# Mutating a nanobody against a Thermotoga HMA domain-containing protein

The target, an HMA domain-containing protein from Thermotoga: MRRLNYFMLKGAKTEEDYKRVKEAIEKLDGVFKVDYEMAAEVVGVDYDDEKVSKEQIKSAVDSLGYTLII

The starting nanobody, numbered sequentially along its chain: EVQLVESGGGLVQAGGSLRLSCAASGFTVSDYLMGWYRQAPGKQRVVVAVIVFNGAAVYANSVKGRFTISRDNAKNTVYLQMNSLKPEDTAVYYCARWIVTRYYTGRSWGQGTQVTVSS

Co-folded model of the target and the binder:
Amino acid sequence: MRRLNYFMLKGAKTEEDYKRVKEAIEKLDGVFKVDYEMAAEVVGVDYDDEKVSKEQIKSAVDSLGYTLII
Amino acid sequence: EVQLVESGGGLVQAGGSLRLSCAASGFTVSDYLMGWYRQAPGKQRVVVAVIVFNGAAVYANSVKGRFTISRDNAKNTVYLQMNSLKPEDTAVYYCARWIVTRYYTGRSWGQGTQVTVSS
């Protein structure tokens, strides 16, 4: 099923940090689009939850050294 | 048709309170990130508070402890309770819906409501 979820992101401080997060999530099979709002510390993800889970999205982000709150 | 209608602004003395309302139509507020932004004269529009689908809220540092964002899903309305108001809170306040999809990312804005805080 297609989902839009918004996740809080901890540990990212610069726009480069957010771009790394966006790119890492967008590489996952089943992710259609990622965008962020740095001032609110939030990442929005449009994805197919039959191909990728929010736990896999979190794992990809956390492996970069940040924390995605699911 | 998507609409966001802000209300509740006005003139208030420093230390006072106001409650802003954002009545939404054409979509369900709980399906999206909803937020309040403000724009002072000659300044950029900046985020004040956002509320995500699970009810969690994030605040700009300048308003933490003074402002509270909330949502009434039955009324399809988002609120901003503003306490301990300061002159620097003077701005036009906008409600927004943030959309992230394969085909479109962006914000839908209301017309704004003026908040003026006098010393």

All structures and binding effects described here are predicted by computation rather than measured in a laboratory.

## Candidate 1: V100D

Q: Consider V100D, in the nanobody's CDR3. Does it raise, lower, or preserve predicted binding?

A: It lowers predicted binding sharply. V100 rests against the target's strand residues K33, V34, D35 and G44, while the aspartate variant cannot be placed reliably. A likely cause is the cost of burying a negative charge beside target D35. The starting design remains the current lead.

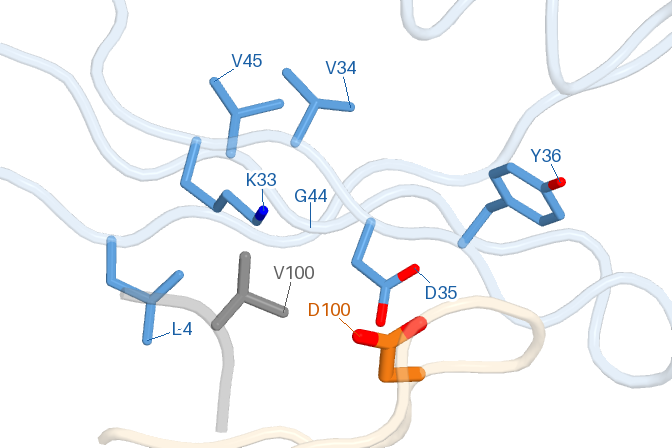
V100D laid onto the earlier design's pose, with the old side chain gray, the new one orange and target residues, including K33, V34, D35 and G44, blue. These views use one predicted model apiece and draw its polar contacts as dashes; the text counts only contacts that most of the models share.

## Candidate 2: R102K

Q: What does R102K, also in CDR3, do to predicted binding?

A: It leaves predicted binding about the same. Lysine, like arginine, lies against target F32 and keeps the backbone hydrogen bond to target D46. Arginine's close approach to the like-charged target R2 disappears without evident benefit, so R102 stays.

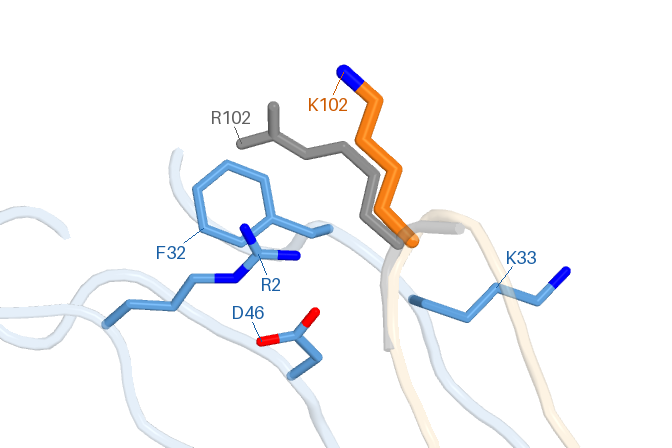
R102K beside target R2, F32, K33 and D46.

## Candidate 3: D31Y

Q: If D31Y were adopted in CDR1, would it be worth keeping?

A: Not especially; modelled binding barely changes. Either residue only grazes target Y6, so the larger ring adds no real packing. Elsewhere, binder A56 loses contact with target M8. The mutation is left out.

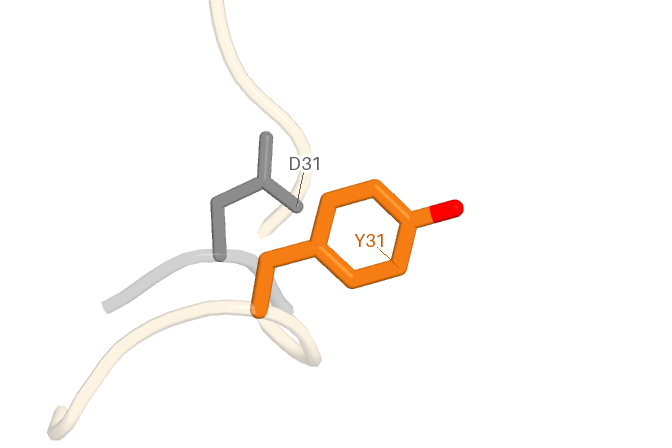
D31Y, with no target residue near enough to be drawn.

## Candidate 4: V100H

Q: True or false: V100H would cost the nanobody some of its predicted binding.

A: True, much of the predicted binding is lost. Valine's fit against the target strands gives way to a complex too uncertain to interpret. Histidine is bulkier and more polar, so together with V100D this suggests a site suited to a compact, nonpolar side chain. V100 stays.

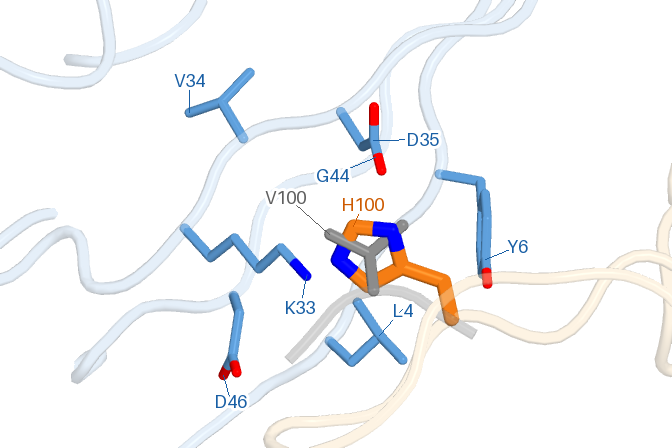
V100H among target residues including K33, V34, D35 and G44.

## Candidate 5: F53Q

Q: Consider F53Q, in CDR2. Does predicted binding rise, fall, or hold?

A: Predicted binding rises greatly. Phenylalanine only brushes target N5 and Y6, whereas glutamine hydrogen-bonds to the backbone of target L4 and Y6 and packs against Y6. Its amide probably satisfies strand backbone groups that a phenyl ring cannot. This becomes the current lead.

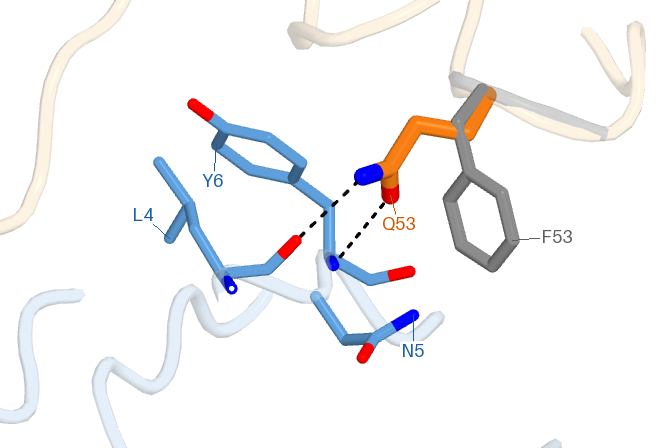
F53Q beside target L4, N5 and Y6.

## Candidate 6: A57T

Q: How does A57T, in CDR2, affect predicted binding?

A: Computed binding is essentially unchanged. Neither alanine nor threonine holds a steady contact with the target, so the added hydroxyl has no apparent partner there. The current lead keeps A57.

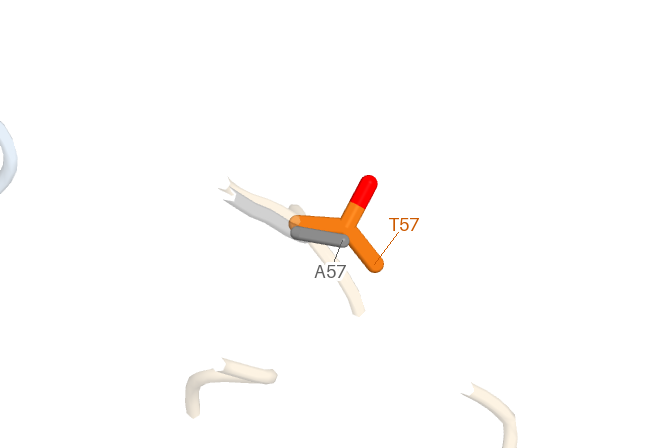
A57T, with no target residue within drawing range.

## Candidate 7: L33I

Q: If L33I were adopted in CDR1, would it earn its place?

A: No, predicted binding declines steeply. Both isomers touch target Y6 and V42, although neighbouring binder Y32 loses its packing against Y6. Isoleucine branches closer to the backbone and may shift the loop, but the contacts do not fully explain so large a drop. It is set aside.

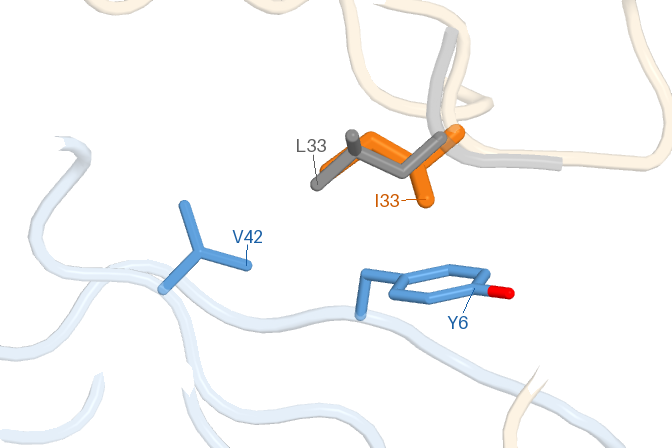
L33I beside target Y6 and V42.

## Candidate 8: D31S+Y32H+V100N

Q: True or false: D31S+Y32H+V100N, spanning CDR1 and CDR3, would weaken predicted binding.

A: True, predicted binding falls heavily. In the current lead, D31 skims target Y6, Y32 lies against target L4 and Y6, and V100 covers the patch around target V34. The variant has no dependable bound arrangement and is dropped. Another polar residue at binder position 100 is a plausible cause, though these mutations are not separated here.

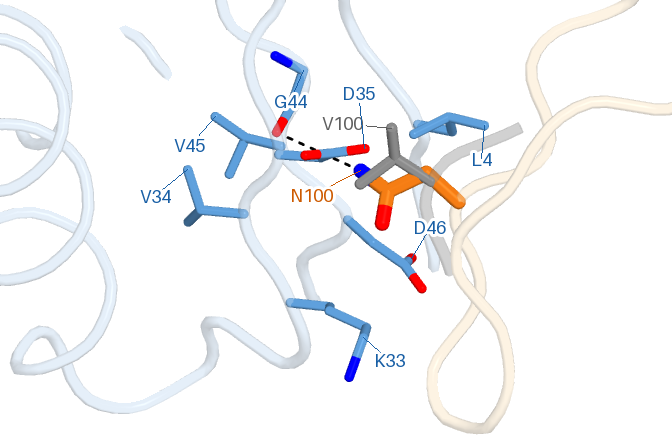
V100N among target residues including K33, V34, D35 and G44.

## Candidate 9: W98N

Q: Consider W98N, in CDR3. Does it raise, lower, or preserve predicted binding?

A: It lowers predicted binding by a wide margin. Tryptophan spreads across target Y6, D35, Y36, E37 and V42, while asparagine retains only the backbone hydrogen bond to Y6. Binder Y32 also slips off target Y6. New contacts from binder V100 and T105 apparently cannot replace the broad indole surface, so W98 stays.

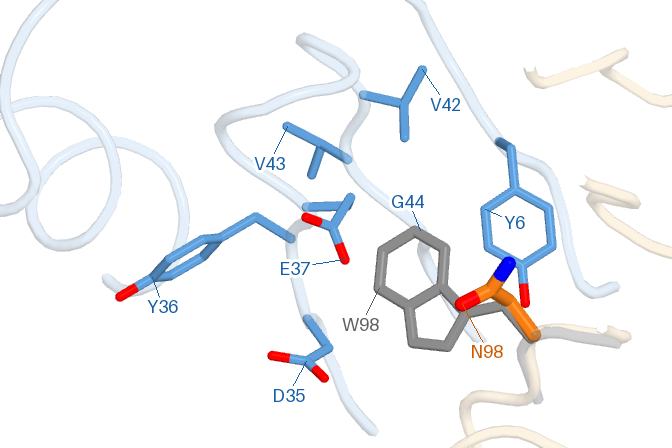
W98N facing target residues including Y6, D35, Y36, E37 and V42.

## Candidate 10: V58N

Q: What does V58N, in CDR2, do to predicted binding?

A: It enhances predicted binding. Valine sits against target M8 and A40. Asparagine keeps the M8 contact and hydrogen-bonds to the backbone of A40, while binder V52 also settles against M8. As with Q53, an amide paired with target backbone seems to help. V58N joins F53Q in the current lead.

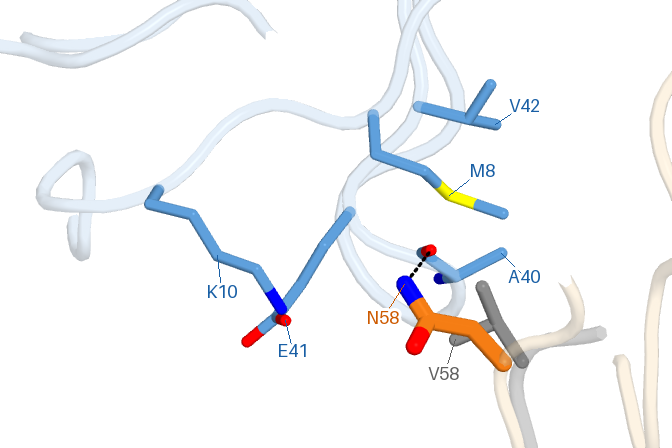
V58N near target M8, K10, A40, E41 and V42.

## Candidate 11: L33M+A57T+I99T

Q: If L33M+A57T+I99T were adopted, one mutation in each CDR, would the set be worth keeping?

A: Yes, modelled binding improves. M33 keeps leucine's contacts with target Y6 and V42, and binder V52 gains packing against V42. T57 and T99, like their predecessors, only graze target M8 and Y6, respectively. Flexible, unbranched methionine may fit more comfortably, but no single mutation can take the credit. All three enter the current lead.

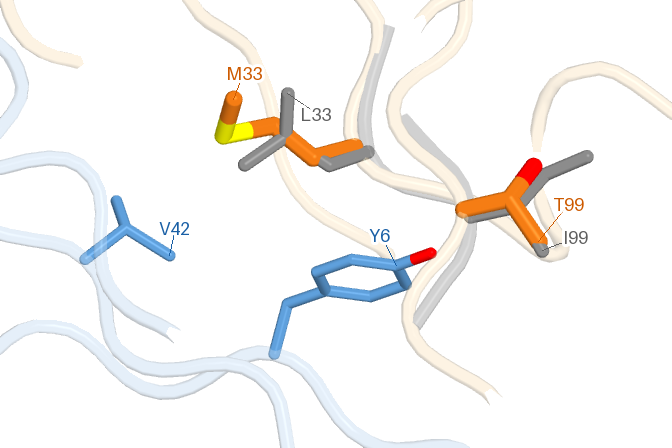
L33M and I99T with target Y6 and V42.

## Candidate 12: D31S

Q: True or false: D31S on its own would cost some predicted binding.

A: False; predicted binding is retained. Serine, like aspartate, makes only glancing contact with target L4 and Y6. This agrees with D31Y and suggests that D31S was not the main problem in candidate 8. The current lead keeps D31.

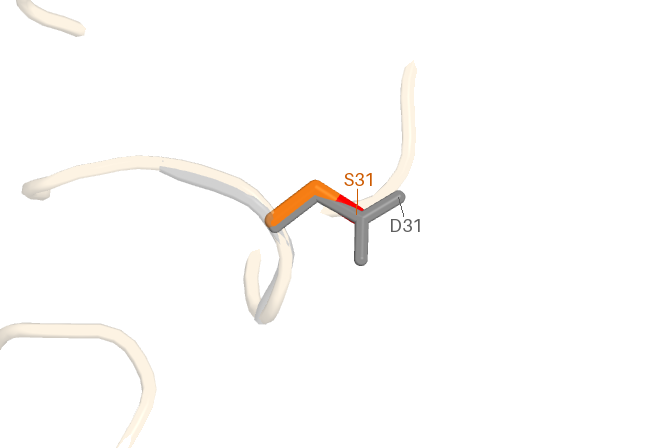
D31S, with no target residue close enough to show.

## Candidate 13: T101I

Q: Consider T101I, in CDR3. Does predicted binding rise, fall, or hold?

A: Predicted binding holds about level. Both side chains lean on target D46, so threonine's hydroxyl appears dispensable. Binder T105 gains a hydrogen bond to target D35 without a clear payoff, and T101 stays.

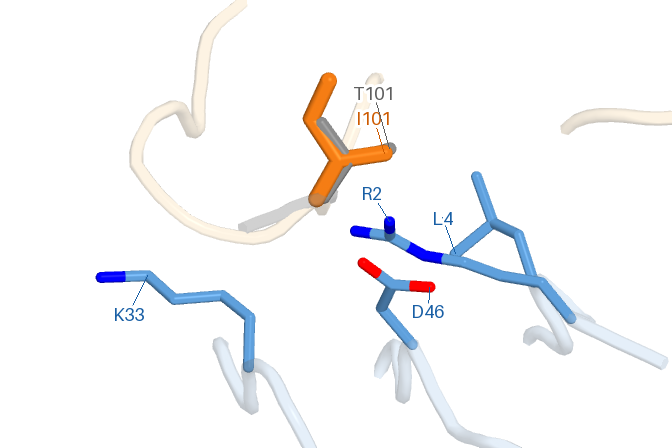
T101I near target R2, L4, K33 and D46.

## Candidate 14: W98L+Y103G+R107H

Q: How does W98L+Y103G+R107H, all in CDR3, affect predicted binding?

A: It severely impairs predicted binding. L98 reaches only target Y6, G103 gives up tyrosine's packing against target R2, and H107 loses arginine's salt bridge to target E37. Binder Y32, V52 and Q53 also shed contacts, while T99 and V100 gain some. Losing tryptophan is a reasonable suspect given W98N, but the other mutations may contribute. None is kept.

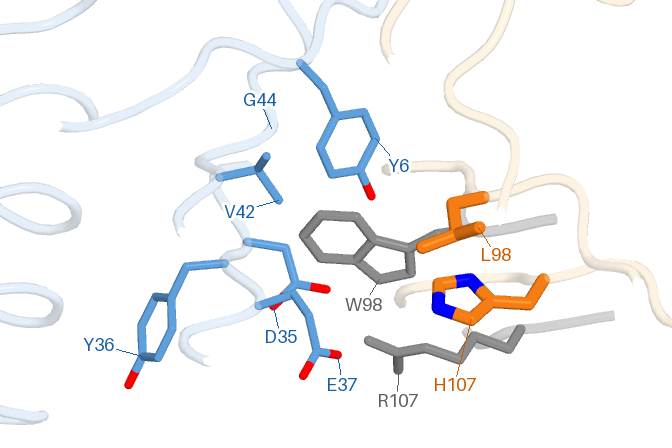
W98L and R107H with target residues including Y6, D35, E37 and V42.

## Candidate 15: V50A+A56R+R107Y

Q: If V50A+A56R+R107Y were adopted across CDR2 and CDR3, would it be worth carrying forward?

A: Not especially; computed binding hardly moves. A50 loses most of valine's contact with target A40, and R56 lies against target I69 in place of M8. Y107 swaps the salt bridge to target E37 for a hydrogen bond. Binder V100 gains a backbone hydrogen bond to target Y6 but leaves target V34. Gains and losses may cancel, and the current lead stands.

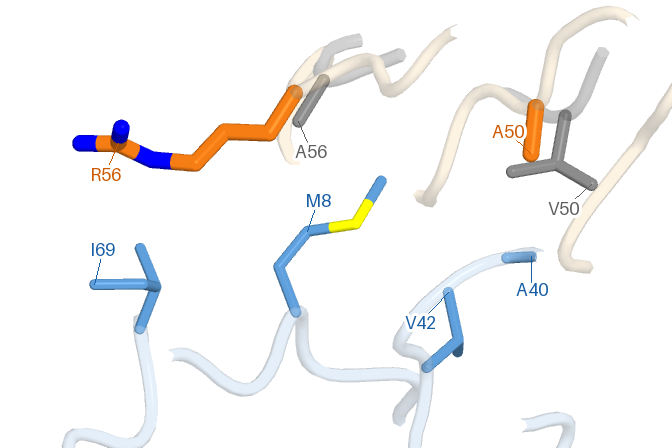
V50A and A56R with target M8, A40, V42 and I69.

## Candidate 16: Y32K

Q: True or false: Y32K, in CDR1, would reduce predicted binding.

A: True, predicted binding drops. Tyrosine covers target L4 and Y6, while lysine reaches only Y6, suggesting that the ring suits this largely nonpolar patch better. Binder Y37 gains a hydrogen bond to target E37, and binder V100 a backbone one to target Y6, but these do not make up the difference. Y32 stays.

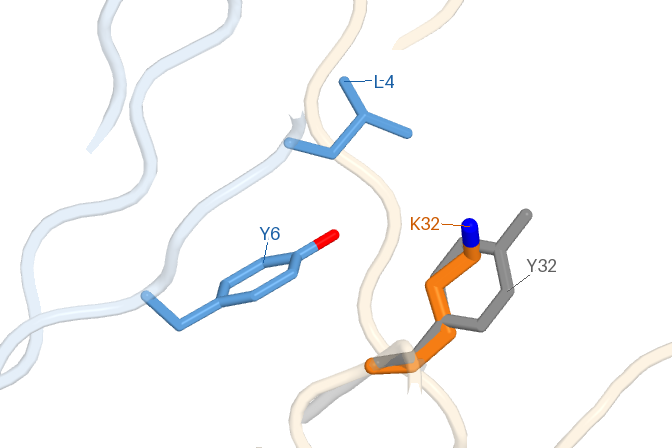
Y32K beside target L4 and Y6.

## Candidate 17: R102Y

Q: Consider R102Y. Does it raise, lower, or preserve predicted binding?

A: It preserves predicted binding. Tyrosine keeps both the packing against target F32 and the backbone hydrogen bond to target D46. Since arginine, lysine and tyrosine all manage this, charge seems to matter little here. The current lead is unchanged.

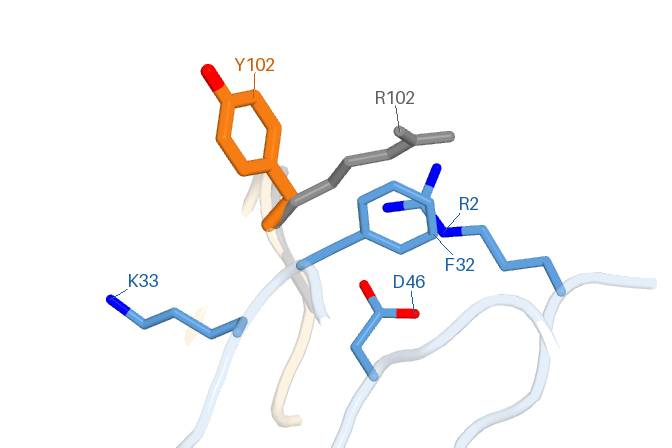
R102Y beside target R2, F32, K33 and D46.

## Candidate 18: R107F

Q: What does R107F, in CDR3, do to predicted binding?

A: It enhances predicted binding. The salt bridge to target E37 gives way to a ring packed against that residue, and binder framework residue Y37 supplies the glutamate with a hydrogen bond. Binder V100 adds packing and a backbone hydrogen bond to target Y6. Exposed salt bridges often contribute little, so the closer fit may outweigh the lost charge pair. R107F enters the current lead.

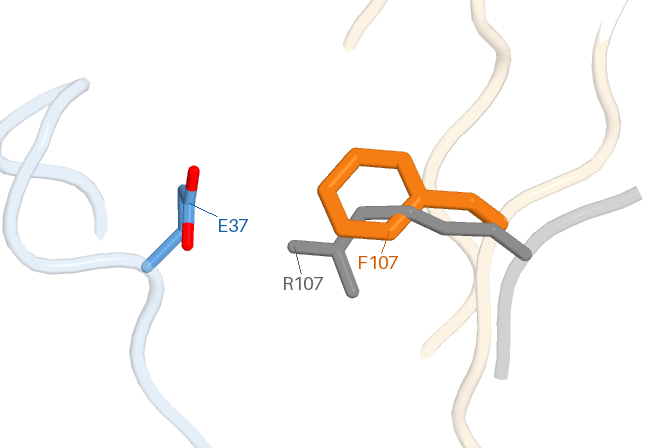
R107F beside target E37.

## The best design: L33M+F53Q+A57T+V58N+I99T+R107F

Candidate 18 ranks highest overall, with a confidently modelled interface and predicted binding far better than that of the starting nanobody.

Its sequence: EVQLVESGGGLVQAGGSLRLSCAASGFTVSDYMMGWYRQAPGKQRVVVAVIVQNGATNYANSVKGRFTISRDNAKNTVYLQMNSLKPEDTAVYYCARWTVTRYYTGFSWGQGTQVTVSS

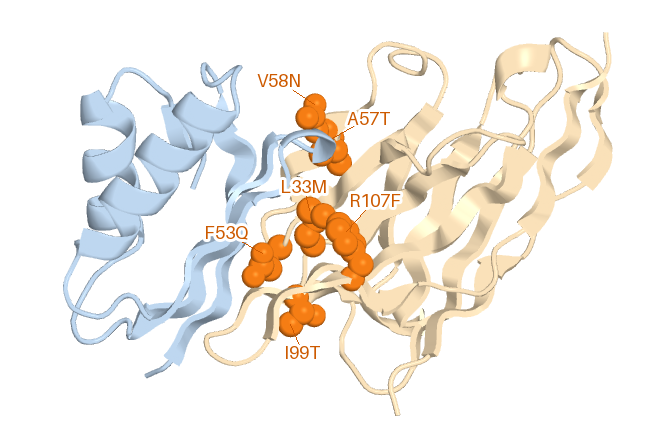
The whole final complex, with the target pale blue, the binder pale orange and the side chains that differ from the start as orange spheres.

## What this target wants from a binder

The predictions favor nonpolar cover over the target's strands, especially around Y6, V42 and the stretch from V34 to E37. The binder supplies it with a broad aromatic at W98, a compact hydrophobe at V100 and a ring at Y32. Binder position 33 accommodates leucine or methionine, though methionine is tested only alongside other mutations.

Around that core, the models favor amides that reach target backbone: binder Q53 to target L4 and Y6, and binder N58 to target A40. Next to target E37, they prefer phenylalanine to arginine at binder position 107, with binder Y37 providing the polar partner. Binder positions 31, 57, 101 and 102 tolerate the single mutations tried, with little predicted effect.

The predictions argue against charged or polar residues at binder position 100, smaller side chains at 98, isoleucine at 33 and lysine at 32. In these models, polar groups help where they meet the target's backbone while the nonpolar core stays intact.